# Substitutions in a minibinder against an AAA domain-containing protein

The target was an AAA domain-containing protein from Pseudomonadota.

Target sequence: MTPADNEIAEQQNFVDFNSILYTPQYAAGCFGLTTRRLMAIEEEHGLDIKRIKRGSSTSRVYTASDLFNIAALRRSLGHLKPIGRQIVASTFVPKGGTAKTTTAVNLAISAQFAGFKTLIIDNDPQGDTSNMLGYDPDLSTEDLVDMNIPSDRLVDGHFGNLLSPLLRMKPFSEKNLADVIKKPFGENGIHLIPADTYLEDLAVALDASNNSDMWYARFIEDANAGKLPGCDLSVYDLIIIDNAPAGSRLTKNSVAASDLLLCPVRMDKFSFRALLRLHEWCARFAKEYSYAPALMAVPTMFIRKRARLLANLQSLNTLFPGQVTEEKIYFSEDYSKSLDDGIPLMLWKGANSQTIDTARLVFGEILMKIRSLAA

Starting binder: SEKYDRQKAEVEKILDQAEKDGVSKEEIADQRAIHNRIIEIQKEVDANPNAMTKKQVVDYYLNGGTIQ

Predicted complex (target, then binder):
């Protein structure tokens, strides 16, 4: 949590994601199934889904772990289409804001529900992705005890610890993946490599190295090839990297490692000059390295029937021809309310149906693009 | 060639609508300049397409510096 978050939430307990109980309708919606089809899978495979009393009857209730375990089962049964190779996707914005982190986290959750074994890497020293998943990088062991937060919520390593074997300058102790990785929803949920402010020292170490932008790409290649004992990434279908704003060495390394750049663009604070800078940055990168990841602009903060926002969307499509998602992240207070509750939108029961349904559509479209890149 | 001409025509439609919506002439001129600059960037990129895959770039840039 940031200092401001601590001031606001001093007496607030941590969010135990498995304390949240979902209805059959919510659970089925996560998978794009009918409740009837979901129940048939549970019965056919002997899943032990909890029931609670509701008046004179009982109702099925699902935890977050139950949802991810069902997705894992569906993958093992061949119900979910495999992806042809690992895809690395970065969230990238010309200017800051919560839209990149919201996109990264909720895409990761959506991908896991769709059967992608998904790793999210927090590549921003501010640690917003880590925080959104319940890992406040500012809390010490003593803070966790004082706040009655379980010790497994400690951030005690980051991506820099994993890269240390490859770096000549070693600002961090070397750690295995098992020492760093967090599993906020259990083994079958998304996995997280968290961040804290010490990640800034990785940027310094990378700046001091030869070929300073290629070390993330090299690390991922070596980890997939079994060349890094204790760090195997080959099990992941999708790696999502949530980046600091443009210009940092951390972000450049992420882009060089990526197959796809996801660029959320606010329709309500549309900046032509910021989008020009994005184009210039991408063009320079492509010229320097003879490679650029695919780019996908995602309209955010969209409101139907607002002429100015529709005009901005038309401008976005002209500025990024063929590179804008058809689906949009619509403006909704549910996004900010879910953050206030410490729960990602895709898992937040308070979301109205229109908000969650439109979110599922945009992330589904992005996952279809990811499958296309993997073919 | 024709795609850039179509893109420029679409830009002018967007700017015409912005003028009708009360956007200042100064802002319209700025937006036109930005749109035109982006079209020129796209022409430069299209004229020099990526020659390498991600893996080829990684292999190329790191072979000289790490494992020989």
């Amino acid at each position: 949590m940031t200092p401001a978050d601590n001031e606001i939430a001093e007496q607030q307990n941590f969010v135990d994601f498995n304390s949240i109980l979902y209805t059959p309708q919510y659970a089925a919606g996560c998978f794009g199934l009918t409740t009837r089809r979901l129940m048939a899978i549970e019965e056919e495979h002997g899943l032990d889904i909890k029931r609670i009393k509701r008046g004179s009857s009982t109702s099925r209730v699902y935890t977050a772990s139950d949802l991810f375990n069902i997705a894992a089962l569906r993958r093992s049964l061949g119900h979910l289409k495999p992806i042809g190779r690992q895809i690395v996707a970065s969230t990238f914005v010309p200017k800051g804001g919560t839209a990149k982190t919201t996109t990264a986290v909720n895409l990761a959750i959506s991908a896991q529900f769709a059967g992608f074994k998904t790793l999210i890497i927090d590549n921003d020293p501010q640690g917003d992705t880590s925080n959104m998943l319940g890992y406040d990088p500012d809390l010490s062991t003593e803070d966790l005890v004082d706040m009655n937060i379980p010790s497994d919520r400690l951030v005690d390593g980051h991506f820099g610890n994993l890269l240390s074997p490859l770096l000549r300058m070693k600002p961090f102790s070397e750690k295995n993946l098992a020492d760093v990785i967090k599993k906020p929803f259990g083994e079958n949920g998304i996995h997280l490599i968290p961040a804290d402010t010490y990640l800034e020292d990785l940027a310094v170490a990378l700046d001091a190295s030869n070929n300073s932008d290629m070390w993330y790409a090299r690390f991922i290649e070596d980890a997939n090839a079994g060349k890094l004992p204790g760090c195997d990434l080959s099990v992941y279908d999708l790696i999502i990297i949530d980046n600091a704003p443009a210009g940092s060495r951390l972000t450049k390394n992420s882009v060089a490692a990526s197959d796809l750049l996801l660029c959320p663009v606010r329709m309500d604070k549309f900046s032509f000059r910021a989008l020009l800078r994005l184009h210039e940055w991408c063009a320079r990168f492509a010229k320097e390295y003879s490679y650029a990841p695919a780019l996908m602009a995602v309209p955010t903060m969209f409101i139907r029937k607002r002429a100015r926002l529709l005009a901005n969307l038309q401008s976005l499509n002209t500025l990024f021809p063929g590179q804008v998602t058809e689906e949009k992240i619509y403006f909704s207070e549910d996004y900010s309310k879910s953050l206030d509750d410490g729960i990602p939108l895709m898992l937040w029961k308070g979301a109205n149906s229109q908000t969650i349904d439109t979110a599922r559509l945009v992330f589904g479209e992005i996952l279809m693009k990811i499958r296309s890149l993997a073919a | 060639s024709e795609k850039y001409d179509r893109q420029k025509a679409e830009v002018e439609k967007i700017l015409d609508q912005a003028e009708k919506d009360g956007v200042s002439k100064e802002e319209i001129a700025d937006q036109r300049a930005i749109h035109n600059r982006i079209i020129e960037i796209q022409k430069e990129v299209d004229a020099n397409p990526n020659a390498m895959t991600k893996k080829q770039v990684v292999d190329y840039y790191l072979n000289g510096g790490t494992i020989q």

All structures and changes in binding described here were predicted rather than measured.

## 1. Positions 38, 50, 53

With p.Ile38Tyr, p.Asn50Asp and p.Thr53Ile, the binder's predicted affinity fell sharply. Binder Ile38 had rested against target Leu276, His279 and Leu319, while Asn50 and, marginally, Thr53 had met target Tyr291. No reliable complex emerged. Tyrosine may have crowded the site, although its effect was not isolated.

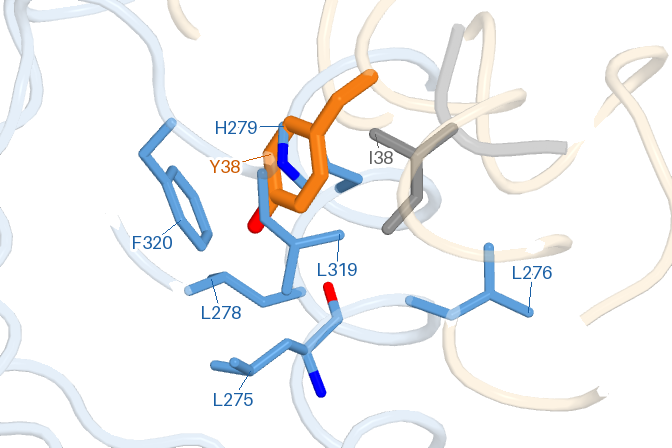
Substitution p.Ile38Tyr on the earlier pose near target Leu276, His279 and Leu319 (old side chain gray, new orange, target blue). Only one of the repeated predictions is pictured each time, with dashes for its possible hydrogen bonds; the text goes by what most predictions agree on, which may be fewer bonds.

## 2. Positions 34, 52, 57

According to the prediction, p.Ile34Gln, p.Met52Leu and p.Val57Leu made the binder much worse at holding the target. Binder Ile34 had contacted target Phe272, Arg273 and Leu276, Met52 had paired backbones with target Ser290, and Val57 had touched target Met214 and Tyr291. The variant could not be placed reliably, and these contacts did not explain why.

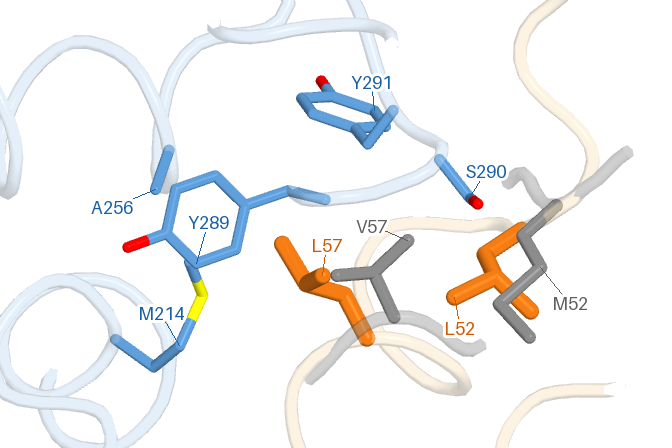
Substitutions p.Val57Leu and p.Met52Leu near target Met214, Ser290 and Tyr291.

## 3. Positions 31, 54, 61

After p.Gln31Glu, p.Lys54Thr and p.Tyr61Arg, the complex was expected to form far less readily, and its geometry was uncertain. Binder Lys54 had formed a salt bridge with target Asp259, and Tyr61 had lain against target Met214 and Tyr289. Losing either the charge pair or the aromatic ring could have contributed.

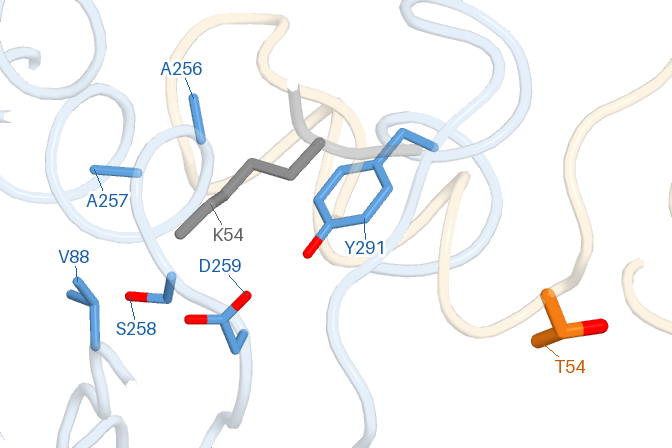
Substitution p.Lys54Thr on the earlier pose near target Ala257, Asp259 and Tyr291.

## 4. Positions 7, 10, 54

Per the model, p.Gln7Phe, p.Glu10Asn and p.Lys54Tyr probably lowered affinity greatly, leaving no dependable binding arrangement. Binder Gln7 had hydrogen-bonded to the backbone of target Thr318, which a phenylalanine side chain cannot do. Tyrosine likewise lacked the charge to pair with target Asp259.

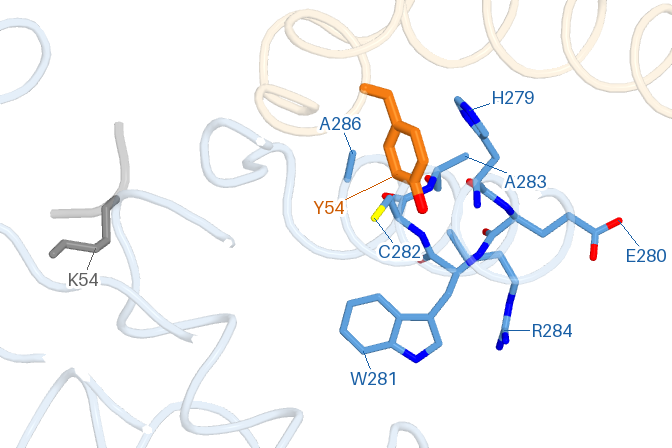
Substitution p.Lys54Tyr on the earlier pose, with target His279, Glu280 and Ala283 drawn.

## 5. Positions 38, 45, 54

With p.Ile38His, p.Val45Ser and p.Lys54Ile, computed affinity dropped steeply, and new contacts could not be assigned. The binder's hydrophobic side chains facing target Leu276 and Ala283 became polar, while its charged partner for target Asp259 became nonpolar. Any of these changes might have mattered.

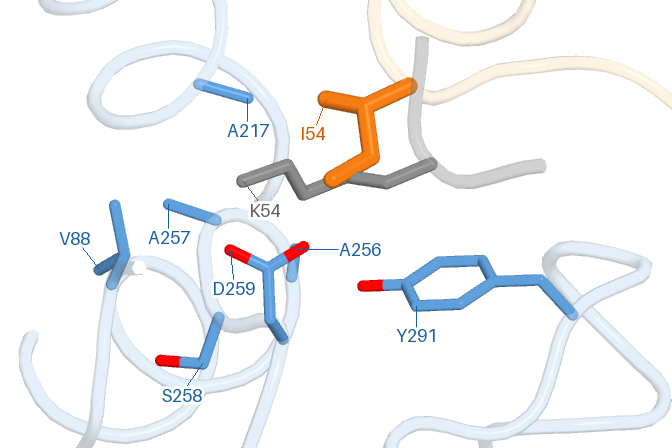
Substitution p.Lys54Ile near target Ala257, Asp259 and Tyr291.

## 6. Positions 31, 42, 45

According to the prediction, p.Gln31Phe, p.Gln42Arg and p.Val45Lys greatly weakened the binder's hold, leaving its placement unresolved. Binder Gln42 had hydrogen-bonded to the backbone of target Leu319, and Val45 had touched target Ala283. Long cationic side chains perhaps fitted poorly beside the target helix bearing Arg284 and Lys287. The starting binder remained the working design.

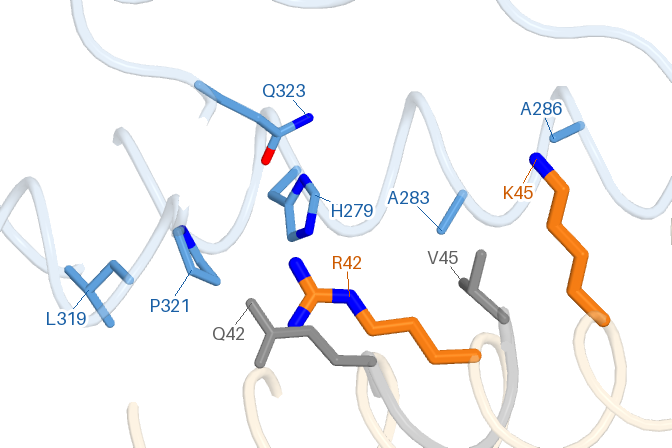
Substitutions p.Gln42Arg and p.Val45Lys near target Ala283, Leu319 and Pro321.

## 7. Positions 34, 51, 57

After p.Ile34Gln, p.Ala51His and p.Val57Ser, the complex was predicted to form more readily, and this variant became the working design. Binder Gln34 kept the contact with target Leu276 and added a hydrogen bond to target Glu280, impossible for isoleucine's side chain. Binder Ser57 hydrogen-bonded to the backbone of target Tyr289, whereas His51 lost the backbone bond to target Ser290.

The binder also shifted, bringing its Ile14 against target Phe272 and Ser315 and its Glu27 into a salt bridge with target Arg273. Because p.Ile34Gln also occurred in variant 2, the accompanying substitutions evidently mattered.

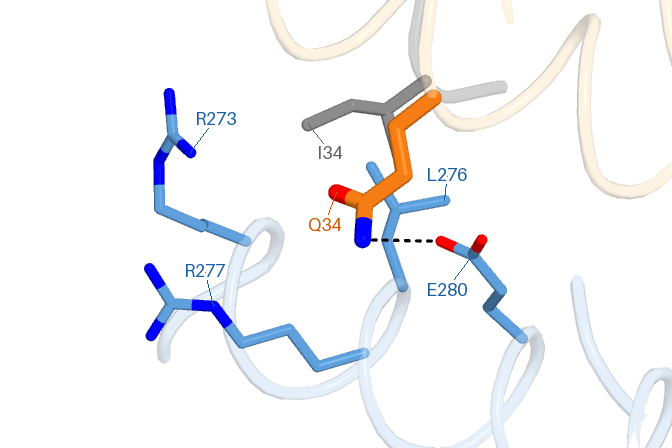
Substitution p.Ile34Gln near target Leu276 and Glu280, with the old binder laid onto the new pose.

## 8. Positions 11, 45, 61

Per the model, p.Val11Ile, p.Val45Glu and p.Tyr61Val probably cut affinity far below that of the working design. Binder Val45 had adjoined target Ala286 and Lys287, and Tyr61 had reached target Met214, Glu288 and Tyr289. No credible complex resulted, possibly because glutamate was hard to bury or valine was too short to replace the ring.

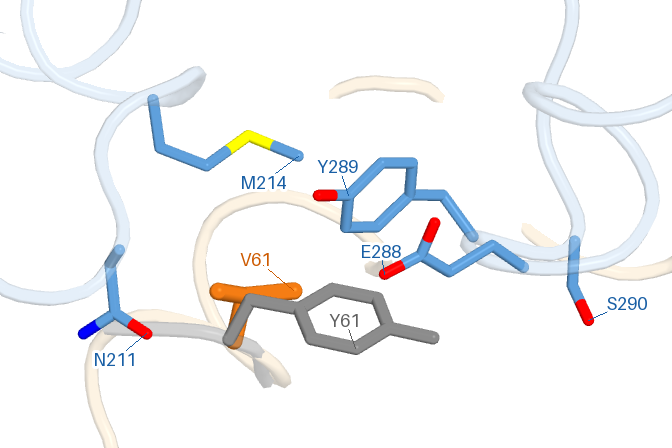
Substitution p.Tyr61Val near target Met214, Glu288 and Tyr289.

## 9. Positions 38, 58, 59

With p.Ile38Lys, p.Val58Leu and p.Asp59Arg, predicted affinity fell markedly, and the binding mode was uncertain. Replacing binder Asp59 removed a like charge near target Glu221. Any benefit may have been outweighed by burying lysine beside target Leu276 or by crowding target Met214 and Ala217 with leucine.

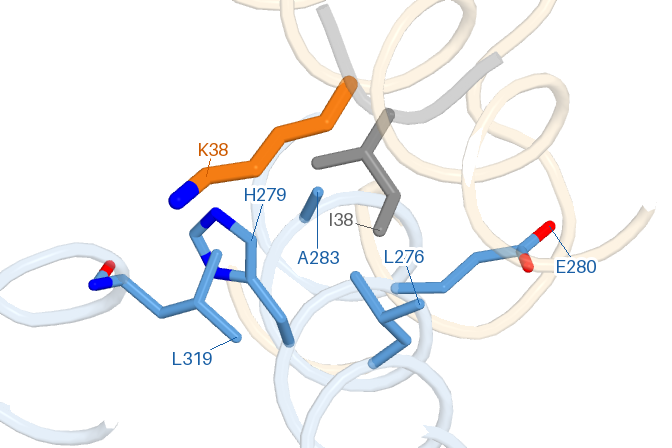
Substitution p.Ile38Lys on the earlier pose near target Leu276, His279 and Glu280.

## 10. Positions 18, 51, 57

According to the prediction, p.Ala18Leu, p.His51Met and p.Ser57Leu made the binder better at holding the target, and all three entered the working design. Binder Leu18 reached target Phe272, whereas alanine had made no consistent contact. Binder Met51 settled against target Ser290 and Tyr291, and Leu57 traded serine's hydrogen bond for contact with target Met214 while retaining target Tyr291. Broader hydrophobic coverage plausibly explained the joint gain.

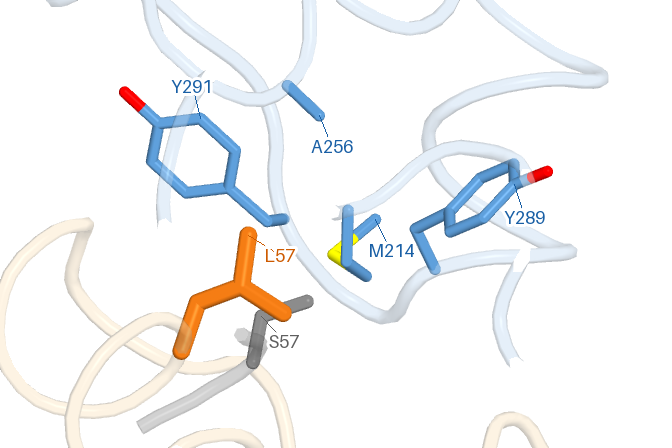
Substitution p.Ser57Leu near target Met214, Tyr289 and Tyr291.

## 11. Positions 38, 51, 67

After p.Ile38Asn, p.Met51Tyr and p.Ile67Val, the complex was expected to form about as readily, so the working design stood. Binder Asn38 hydrogen-bonded to target His279 and the backbone of target Leu276, and Tyr51 to the backbone of target Ala292. Losses may have offset these bonds: binder Val67 disengaged from target Asn211 and Tyr289, and Arg37 lost its salt bridge with target Glu280.

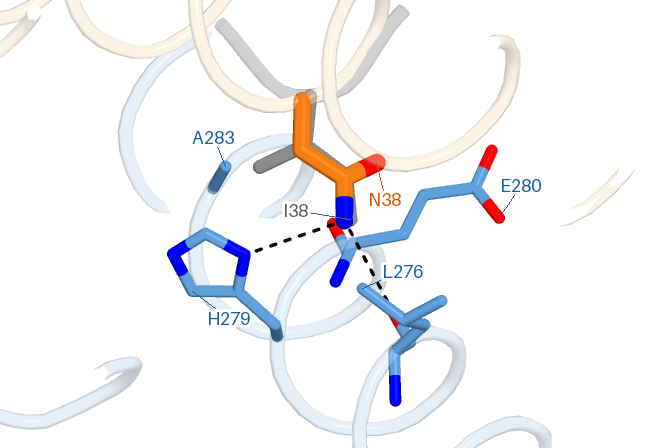
Substitution p.Ile38Asn near target Leu276, His279 and Glu280.

## 12. Positions 30, 31, 52

Per the model, p.Asp30Tyr, p.Gln31Ile and p.Met52Phe probably left affinity little changed, and they were not kept. Binder Tyr30 touched target Arg273 but gave up aspartate's salt bridge. New packing perhaps compensated, as binder Ile31 met target Phe272 and Phe52 leaned on target Ser290 while preserving the backbone bond.

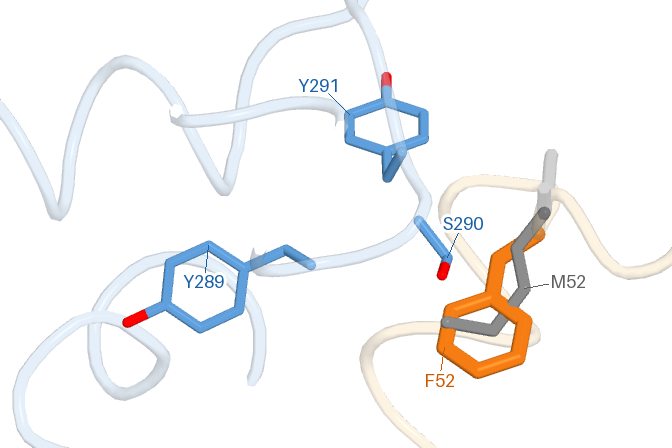
Substitution p.Met52Phe near target Tyr289, Ser290 and Tyr291.

## 13. Positions 15, 53, 65

With p.Leu15Phe, p.Thr53Val and p.Gly65Asn, computed affinity held roughly steady, and the working design was retained. Each new binder residue behaved like its predecessor: Phe15 contacted target Phe272, Val53 grazed target Tyr291, and the Asn65 backbone hydrogen-bonded to target Asn211.

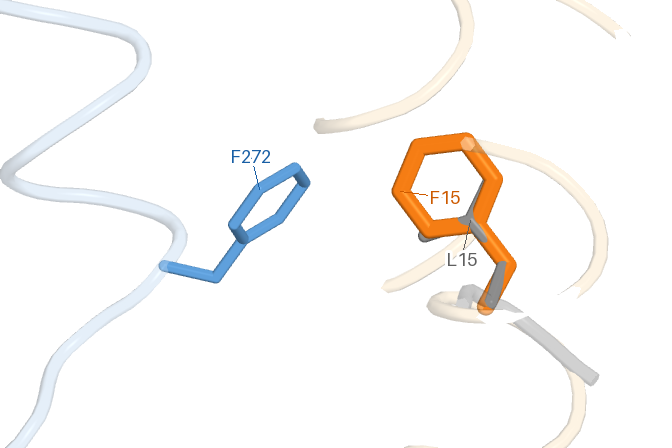
Substitution p.Leu15Phe near target Phe272.

## 14. Positions 42, 44, 58

According to the prediction, p.Gln42Met, p.Glu44Asp and p.Val58Glu left the binder far less able to hold the target, with no trustworthy placement. Binder Glu44 had formed a salt bridge with target Lys287, which the shorter aspartate might not reach. Binder Val58 had touched target Glu221, where another glutamate risked repulsion.

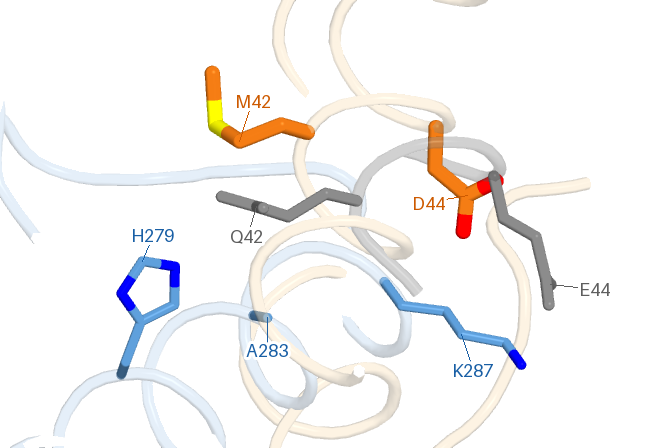
Substitutions p.Gln42Met and p.Glu44Asp on the earlier pose near target His279, Ala283 and Lys287.

## What the predictions favored

Variant 10 ranked highest, with predicted binding far better than that of the start. It carried p.Ala18Leu, p.Ile34Gln, p.Ala51Met and p.Val57Leu.

Final binder: SEKYDRQKAEVEKILDQLEKDGVSKEEIADQRAQHNRIIEIQKEVDANPNMMTKKQLVDYYLNGGTIQ

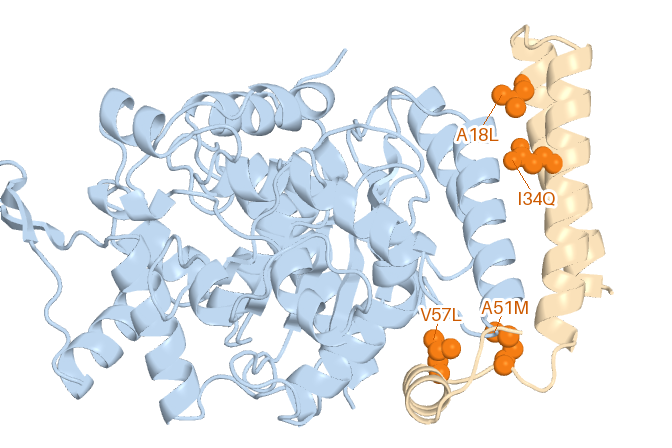
The final complex, with the target pale blue, the binder pale orange and side chains differing from the start as orange spheres.

Because substitutions always came in groups, preferences at single positions remained inferences. The predictions favored hydrophobic binder residues at 11, 14, 15 and 18 around target Phe272, and Met51, Leu57 and aromatic Tyr61 across the target's Met214 and Tyr291 patch. Polar partners complemented them: binder Glu27 and Asp30 for target Arg273, Gln34 and Arg37 for target Glu280, Glu44 for target Lys287, and Lys54 for target Asp259. Binder positions 52 and 65 bonded through their backbones and accepted phenylalanine and asparagine, respectively.

The predictions disfavored every variant that replaced binder Lys54, Val58 or Tyr61, or made Val45 polar or charged. Binder position 38 appeared to need a compact side chain: isoleucine and asparagine were accommodated, whereas tyrosine, histidine and lysine each accompanied a large predicted loss.